# Side-chain swaps in a minibinder against UPF0248 protein J4209_02435

The target was the archaeal UPF0248 protein J4209_02435.

Target sequence: MISIKDLLNKIKWDKKEDPSDYTIVYKDRVEGKYKEMAYNDIKKIEGTFMVLDRGGEEVNIPLHRVKQVRKNWLVIWNREKV

Starting binder sequence: SLFNLLENFFKKNGFEYAEDQAELFLWKFAERQKEKGRKLNEKEVKAFLEEFGSDTGFWAKKFPEKIIKALVLQ

Co-folded model of the target and the binder:
């Protein structure tokens, strides 16, 4: 299974991929709930974090909080269930 | 239940994340009925399945009649 970091980098750099097709589901630490975001809302990926712009502020979300990635209606990556 | 039917169908047809795929499918189906303000008839269910096929490559004709009928009854 591809790592989340390798997947997100593939979506960004692989010329065959259209980033606008992708949705990311992650757990929001503050609200304790899953949130959905467009891949294109990622400003950058640094180390083990993705950086978002939320209301004019940069927010760092650890990649280990990503639970699922979708290409349109297709679930293409889901964190392994224990 | 409809969820179990869909999950098993997706699993048999090679969807790697069949449980999560079935959940997403039903959420989008419910959203479509909310948009219409009523239940979808059979023609509209088939159109919904064509949209799924266009998006995923898994075309409406592969869905068994049992699933189509279950969706119409929602």
């Amino acid at each position: 299974m591809i790592s989340i970091k390798d997947l997100l980098n593939k979506i960004k750099w692989d010329k065959k991929e259209d980033p606008s097709d992708y949705t990311i589901v992650y757990k929001d630490r503050v609200e304790g709930k899953y949130k959905e975001m467009a891949y294109n809302d990622i400003k950058k990926i640094e180390g083990t974090f993705m950086v978002l712009d939320r209301g004019g502020e940069e927010v760092n979300i650890p990649l280990h909080r990503v639970k699922q990635v979708r290409k349109n209606w297709l679930v293409i990556w889901n964190r392994e269930k224990v | 239940s409809l969820f179990n039917l869909l999950e098993n169908f997706f699993k048999k047809n090679g969807f790697e994340y069949a449980e999560d795929q079935a959940e997403l499918f039903l959420w989008k189906f419910a959203e479509r009925q909310k948009e219409k303000g009523r239940k979808l008839n059979e023609k509209e269910v088939k159109a919904f399945l064509e949209e799924f096929g266009s998006d995923t490559g898994f075309w409406a004709k592969k869905f068994p009649e049992k699933i189509i009928k279950a969706l119409v009854l929602q």

Every structure and effect described here was predicted, and none was measured.

## Step 1: Y17D

Swapping the binder's loop residue Y17 for aspartate was expected to hurt relative to the reference, meaning the best design so far, here the starting one. The tyrosine had lain against target strand residues V75, I76, W77 and N78, whereas the variant could not be placed on the target with confidence. A short, charged side chain probably could not cover the surface that the ring had.

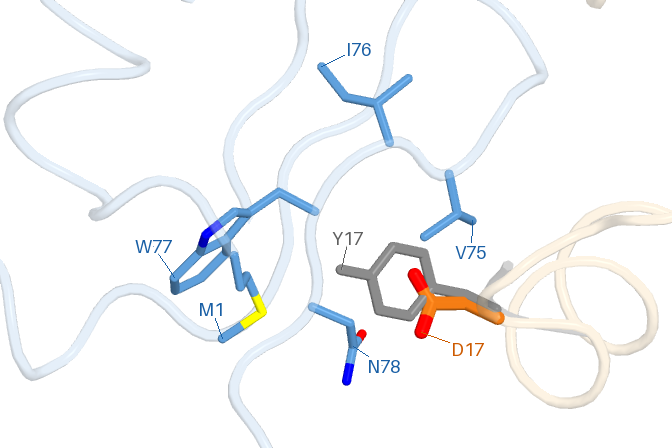
Y17D overlaid on the earlier design's pose, with the old side chain gray, the new one orange, and target M1, V75, I76, W77 and N78 blue. Each close-up shows one of several predicted models, with close polar atoms joined by dashes; the description keeps to bonds found in a majority of the models.

## Step 2: D20L

D20L, in the binder's helix 2, was also predicted to hurt. The aspartate had rested against target V75, and with leucine no reliable binding mode emerged. Although a hydrophobic side chain would seem to suit a valine neighbour, leucine may have been too bulky for the space.

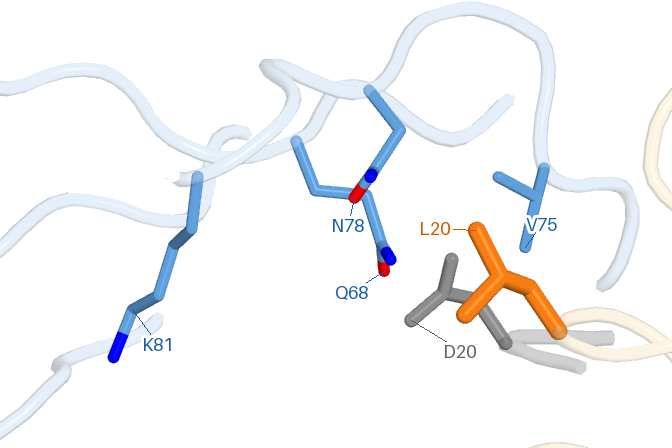
D20L beside target Q68, V75, N78 and K81.

## Step 3: Q21F

Phenylalanine in place of Q21, on helix 2, hurt predicted binding. The glutamine had hydrogen-bonded to the backbone of target W73 and V75 while touching L74; the variant's position was uncertain. Phenylalanine has no amide with which to make those bonds, a likely reason for the loss.

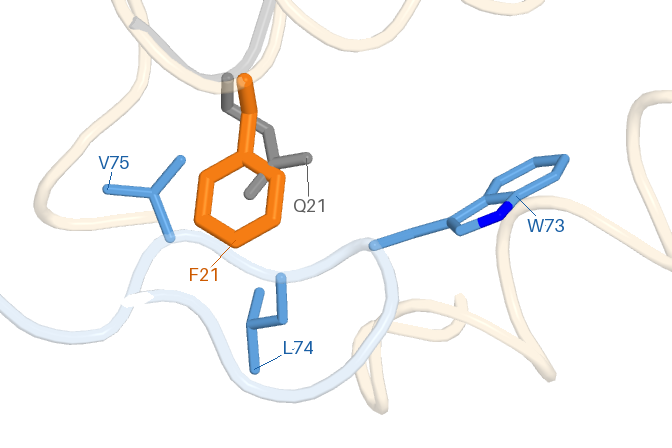
Q21F superimposed on the earlier pose, with target W73, L74 and V75.

## Step 4: F52Y

The helix 3 swap F52Y was expected to make little difference, and the starting design remained the reference. Both rings packed against target W73, so the added hydroxyl appeared to be tolerated without contributing anything.

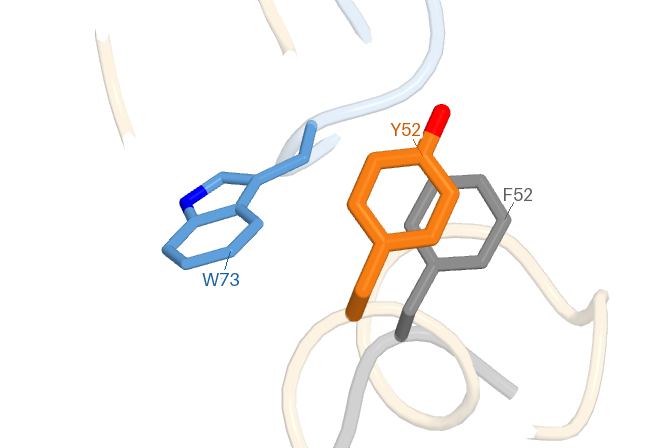
F52Y next to target W73.

## Step 5: D55Y

D55Y, on helix 3, was expected to help, and this variant became the reference. The aspartate had contacted target N72 and W73 and hydrogen-bonded to the W73 backbone. Tyrosine kept both contacts but gave up that side-chain bond. Removing a charge that was costly to bury beside the tryptophan, or offering it more nonpolar surface, may have outweighed the loss.

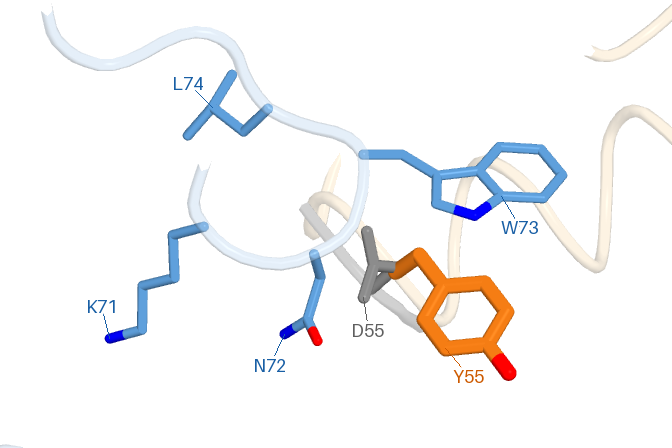
D55Y among target K71, N72, W73 and L74.

## Step 6: E51W

A tryptophan at position 51 of helix 3 was predicted to hurt badly. In the reference, E51 leaned on target W73, but the variant had no dependable pose. Two tryptophans can pack well together, yet there may have been no room for so large a ring here.

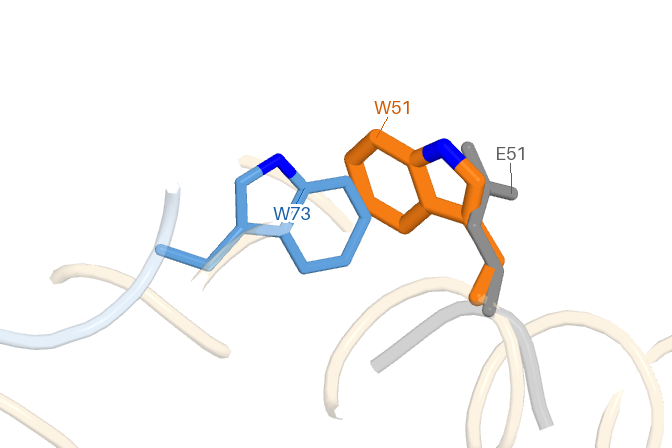
E51W laid onto the earlier pose, near target W73.

## Step 7: F15W

Enlarging the binder's loop residue F15 to tryptophan was expected to hurt. The phenylalanine had made a hydrophobic contact with target L74, and after the swap the complex could not be modelled confidently. As both residues are aromatic, size or shape was the more plausible problem.

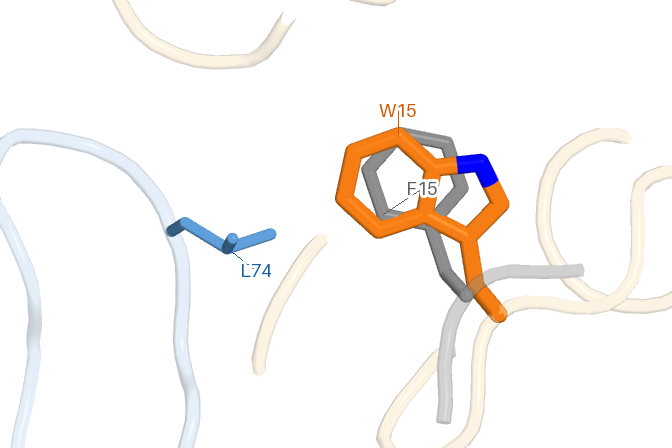
F15W alongside target L74.

## Step 8: F48K

F48K, on helix 3, hurt greatly in the prediction. F48 had been one of several binder side chains gathered around target W73, and the lysine variant found no convincing placement. Exchanging a flat, nonpolar ring for a charged chain probably removed part of the tryptophan's hydrophobic surroundings.

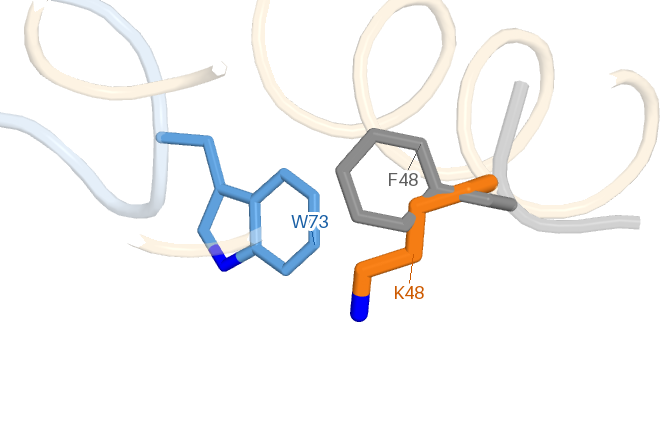
F48K overlaid on the earlier pose, with target W73.

## Step 9: D20A

Trimming D20 on helix 2 to alanine was expected to help greatly, and the new reference carried D20A + D55Y. In the preceding reference, the aspartate touched target V75 and hydrogen-bonded to N78. Alanine lost the bond but packed against both residues. Set beside D20L, which was made in the starting design, this suggested a tight space where a methyl group fitted better than either a carboxylate or a larger hydrophobic group.

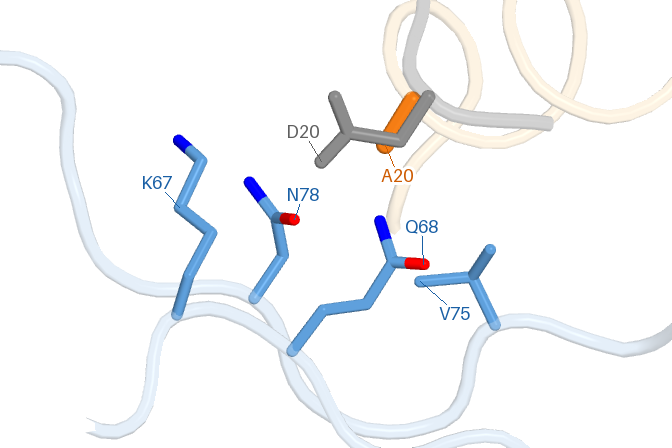
D20A with target K67, Q68, V75 and N78.

## Step 10: Y17D

The loop swap Y17D, repeated in the new reference, was predicted to hurt severely. Here the tyrosine had reached target M1 as well as V75 through N78, and aspartate again left the binding mode unresolved. The gains at binder positions 20 and 55 evidently had not made this broad contact dispensable.

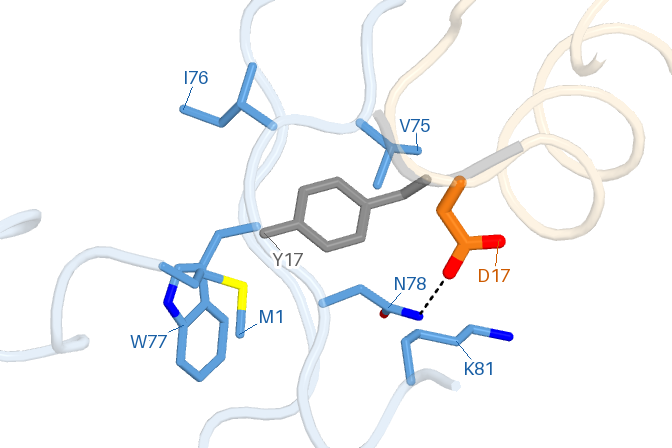
Y17D near target M1, V75, I76, W77, N78 and K81.

## Step 11: E51L

No appreciable change was expected from E51L on helix 3, and it was not kept. Leucine lay against target W73 as glutamate had. The charge therefore seemed unimportant, which supported bulk as the explanation for E51W.

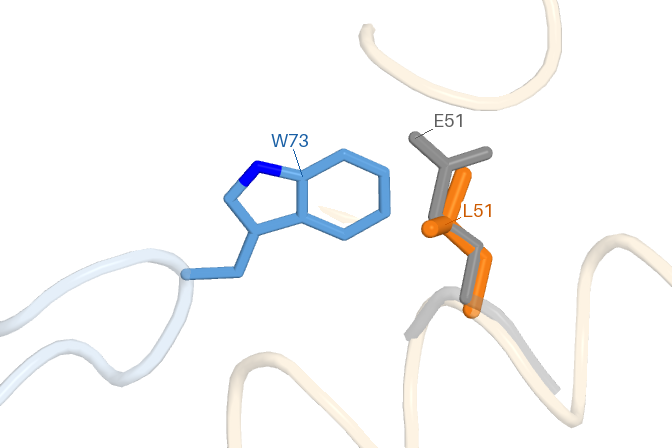
E51L beside target W73.

## Step 12: Y55K

Lysine in place of Y55, on helix 3, was predicted to help and was carried forward with A20. It retained the packing against target W73 and the hydrogen bond between the two main chains there, while the contact with target N72 disappeared. An aromatic ring was thus unnecessary. A flexible chain may have settled more easily along the tryptophan, but the contacts alone did not explain the gain.

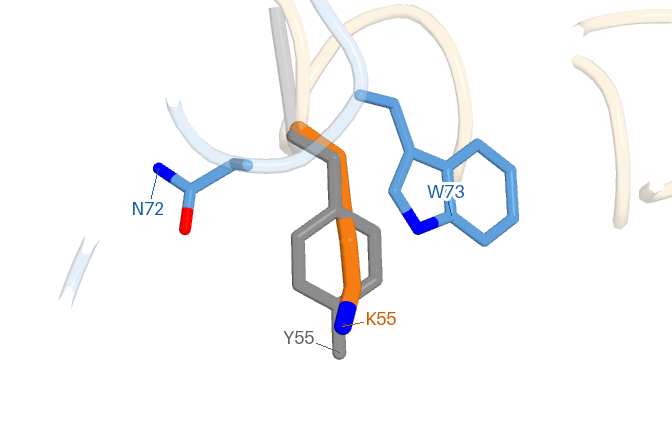
Y55K with target N72 and W73.

## Step 13: K28R

K28R, on helix 2, came out as neutral in the prediction, so the reference stood. Both side chains touched target W73, and both placed a positive charge near target R70. The swap preserved the packing and presumably did nothing to relieve any repulsion.

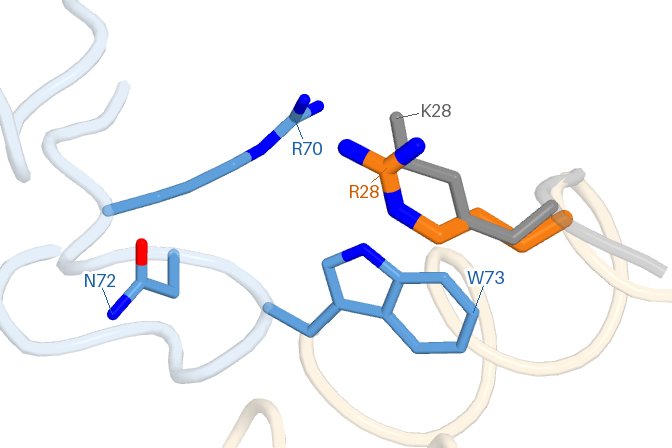
K28R near target R70, N72 and W73.

## Step 14: Q21L

Putting leucine at position 21 of helix 2 was expected to hurt a great deal. Glutamine had supplied hydrogen bonds to the main chain of target W73 and V75, along with a contact to L74; with leucine, no trustworthy pose remained. An aromatic and an aliphatic replacement had now both fared poorly, pointing to the amide as the feature that mattered.

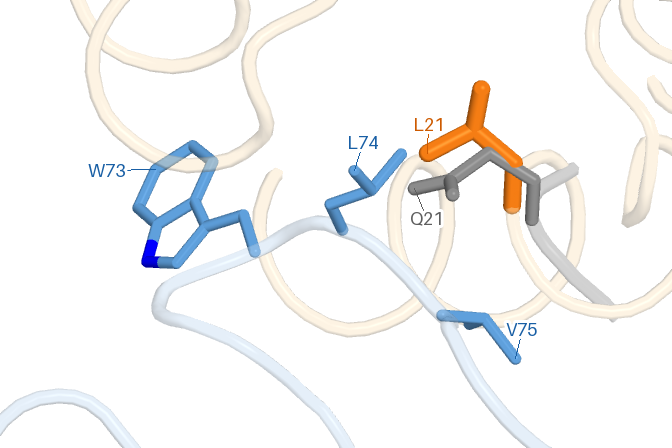
Q21L superimposed on the earlier pose, beside target W73, L74 and V75.

## Step 15: T56Y

The prediction for T56Y, on helix 3, was that it would hurt substantially. Threonine had contacted target W73 and L74, whereas tyrosine contacted N72 and W73. The neighbouring binder residue K55 also lost its main-chain hydrogen bond to target W73. The larger ring probably pushed the two backbones out of alignment, spreading the damage beyond the swapped position.

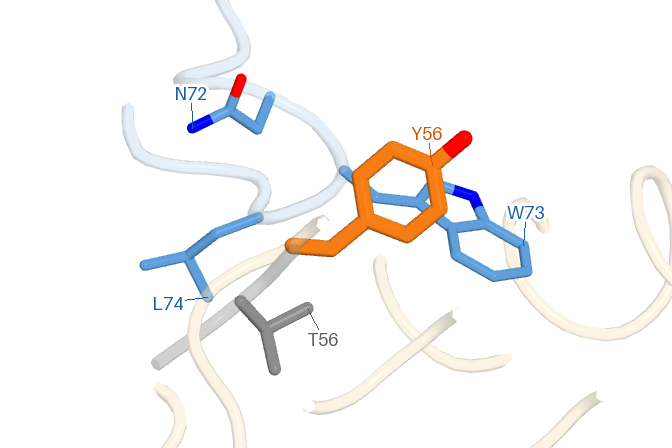
T56Y among target N72, W73 and L74.

## Step 16: L24K

L24K, on helix 2, was expected to hurt sharply. Leucine had packed against both R70 and W73 of the target. Lysine still touched R70, bringing two positive charges together, and no longer reached W73. Repulsion and lost hydrophobic packing may both have contributed, and this swap could not separate them.

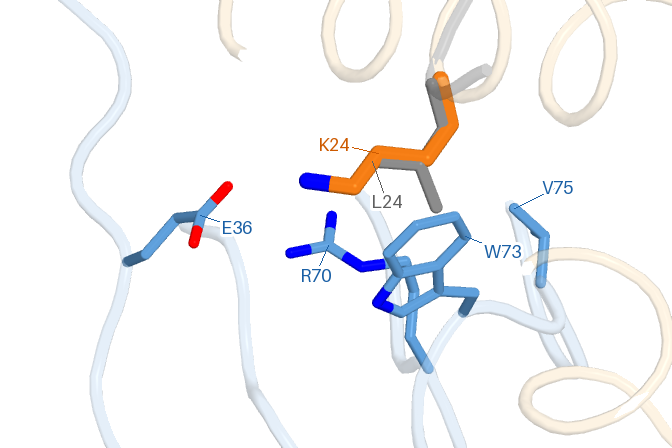
L24K with target E36, R70, W73 and V75.

## Step 17: G53S

Predicted binding was essentially unchanged by G53S on helix 3, and glycine was retained. Neither residue made a lasting contact with the target, so a small side chain here apparently had little to gain or disturb.

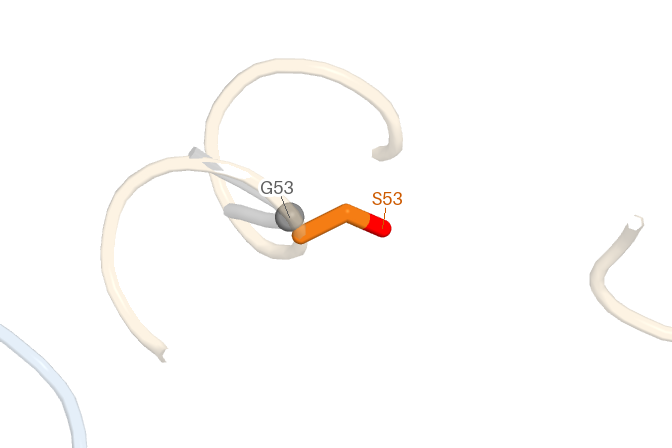
G53S, with no target residue close enough to be drawn.

## Step 18: R32V

R32V, on helix 2, was expected neither to help nor to hurt and was not adopted. The arginine had only grazed target W73, and valine made no consistent contact. So marginal an interaction seemed to cost little when removed.

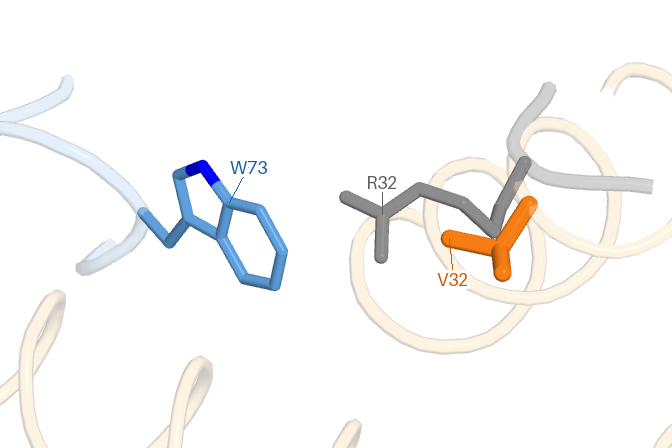
R32V and target W73.

## Step 19: K55M

Methionine at position 55 of helix 3 left the prediction about level, and the reference kept lysine. Methionine maintained the packing and main-chain hydrogen bond with target W73 and added a contact with N72. Because an uncharged chain did about as well, lysine's advantage over tyrosine probably came from its slender, flexible shape more than from its charge.

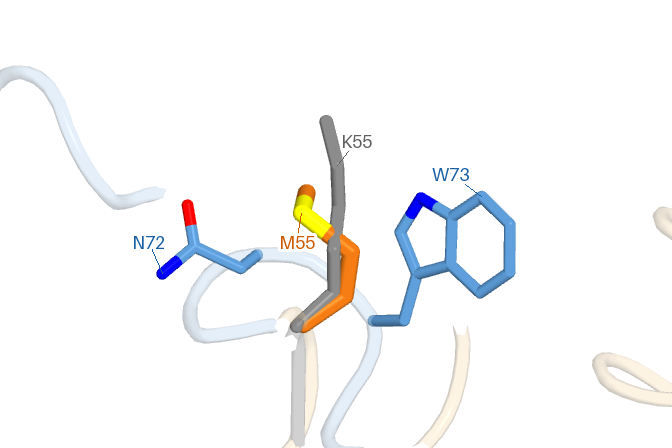
K55M beside target N72 and W73.

## The final design: D20A + D55K

The best design overall was the reference established in step 12. It differed from the start by D20A + D55K, with position 55 having passed through tyrosine, and together these swaps were expected to help greatly. Its interface was modelled with confidence.

Final binder sequence: SLFNLLENFFKKNGFEYAEAQAELFLWKFAERQKEKGRKLNEKEVKAFLEEFGSKTGFWAKKFPEKIIKALVLQ

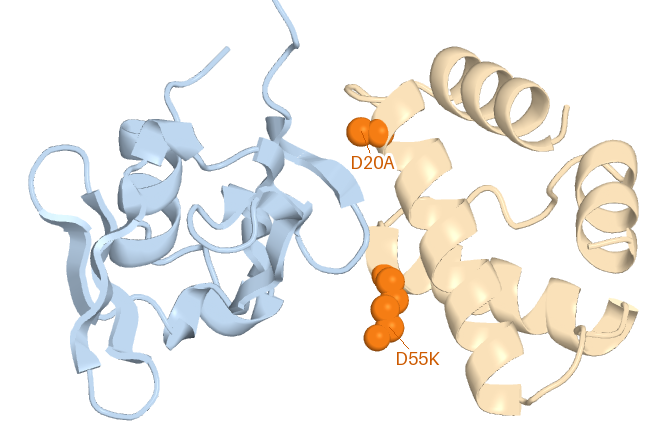
The whole final complex, with the target pale blue, the binder pale orange, and the side chains changed by D20A + D55K as orange spheres.

## What this target wants from a binder

The predictions favored a binder that surrounded target W73 and followed the adjoining strand from L74 to N78. Binder L24, K28, F48, E51, F52, K55 and T56 all met the tryptophan. Among them, the nonpolar L24 and F48 and the compact T56 were strongly preferred to the replacements tried. Position 55 did best with a long, flexible side chain, lysine or methionine, and its backbone hydrogen-bonded to that of target W73. There was some latitude at 28 (lysine or arginine), 51 (glutamate or leucine) and 52 (phenylalanine or tyrosine).

Along the strand, the predictions favored binder F15 against target L74, the broad ring of binder Y17 across target V75 to N78, a small alanine at binder position 20, and a glutamine at 21 to hydrogen-bond with the target backbone.

They disfavored added bulk at binder positions 15, 20, 51 and 56, aspartate at 17, 20 and 55, lysine at 24 and 48, and hydrophobic replacements for Q21. Swaps at 32 and 53, which had little or no contact with the target, left predicted binding much as it was.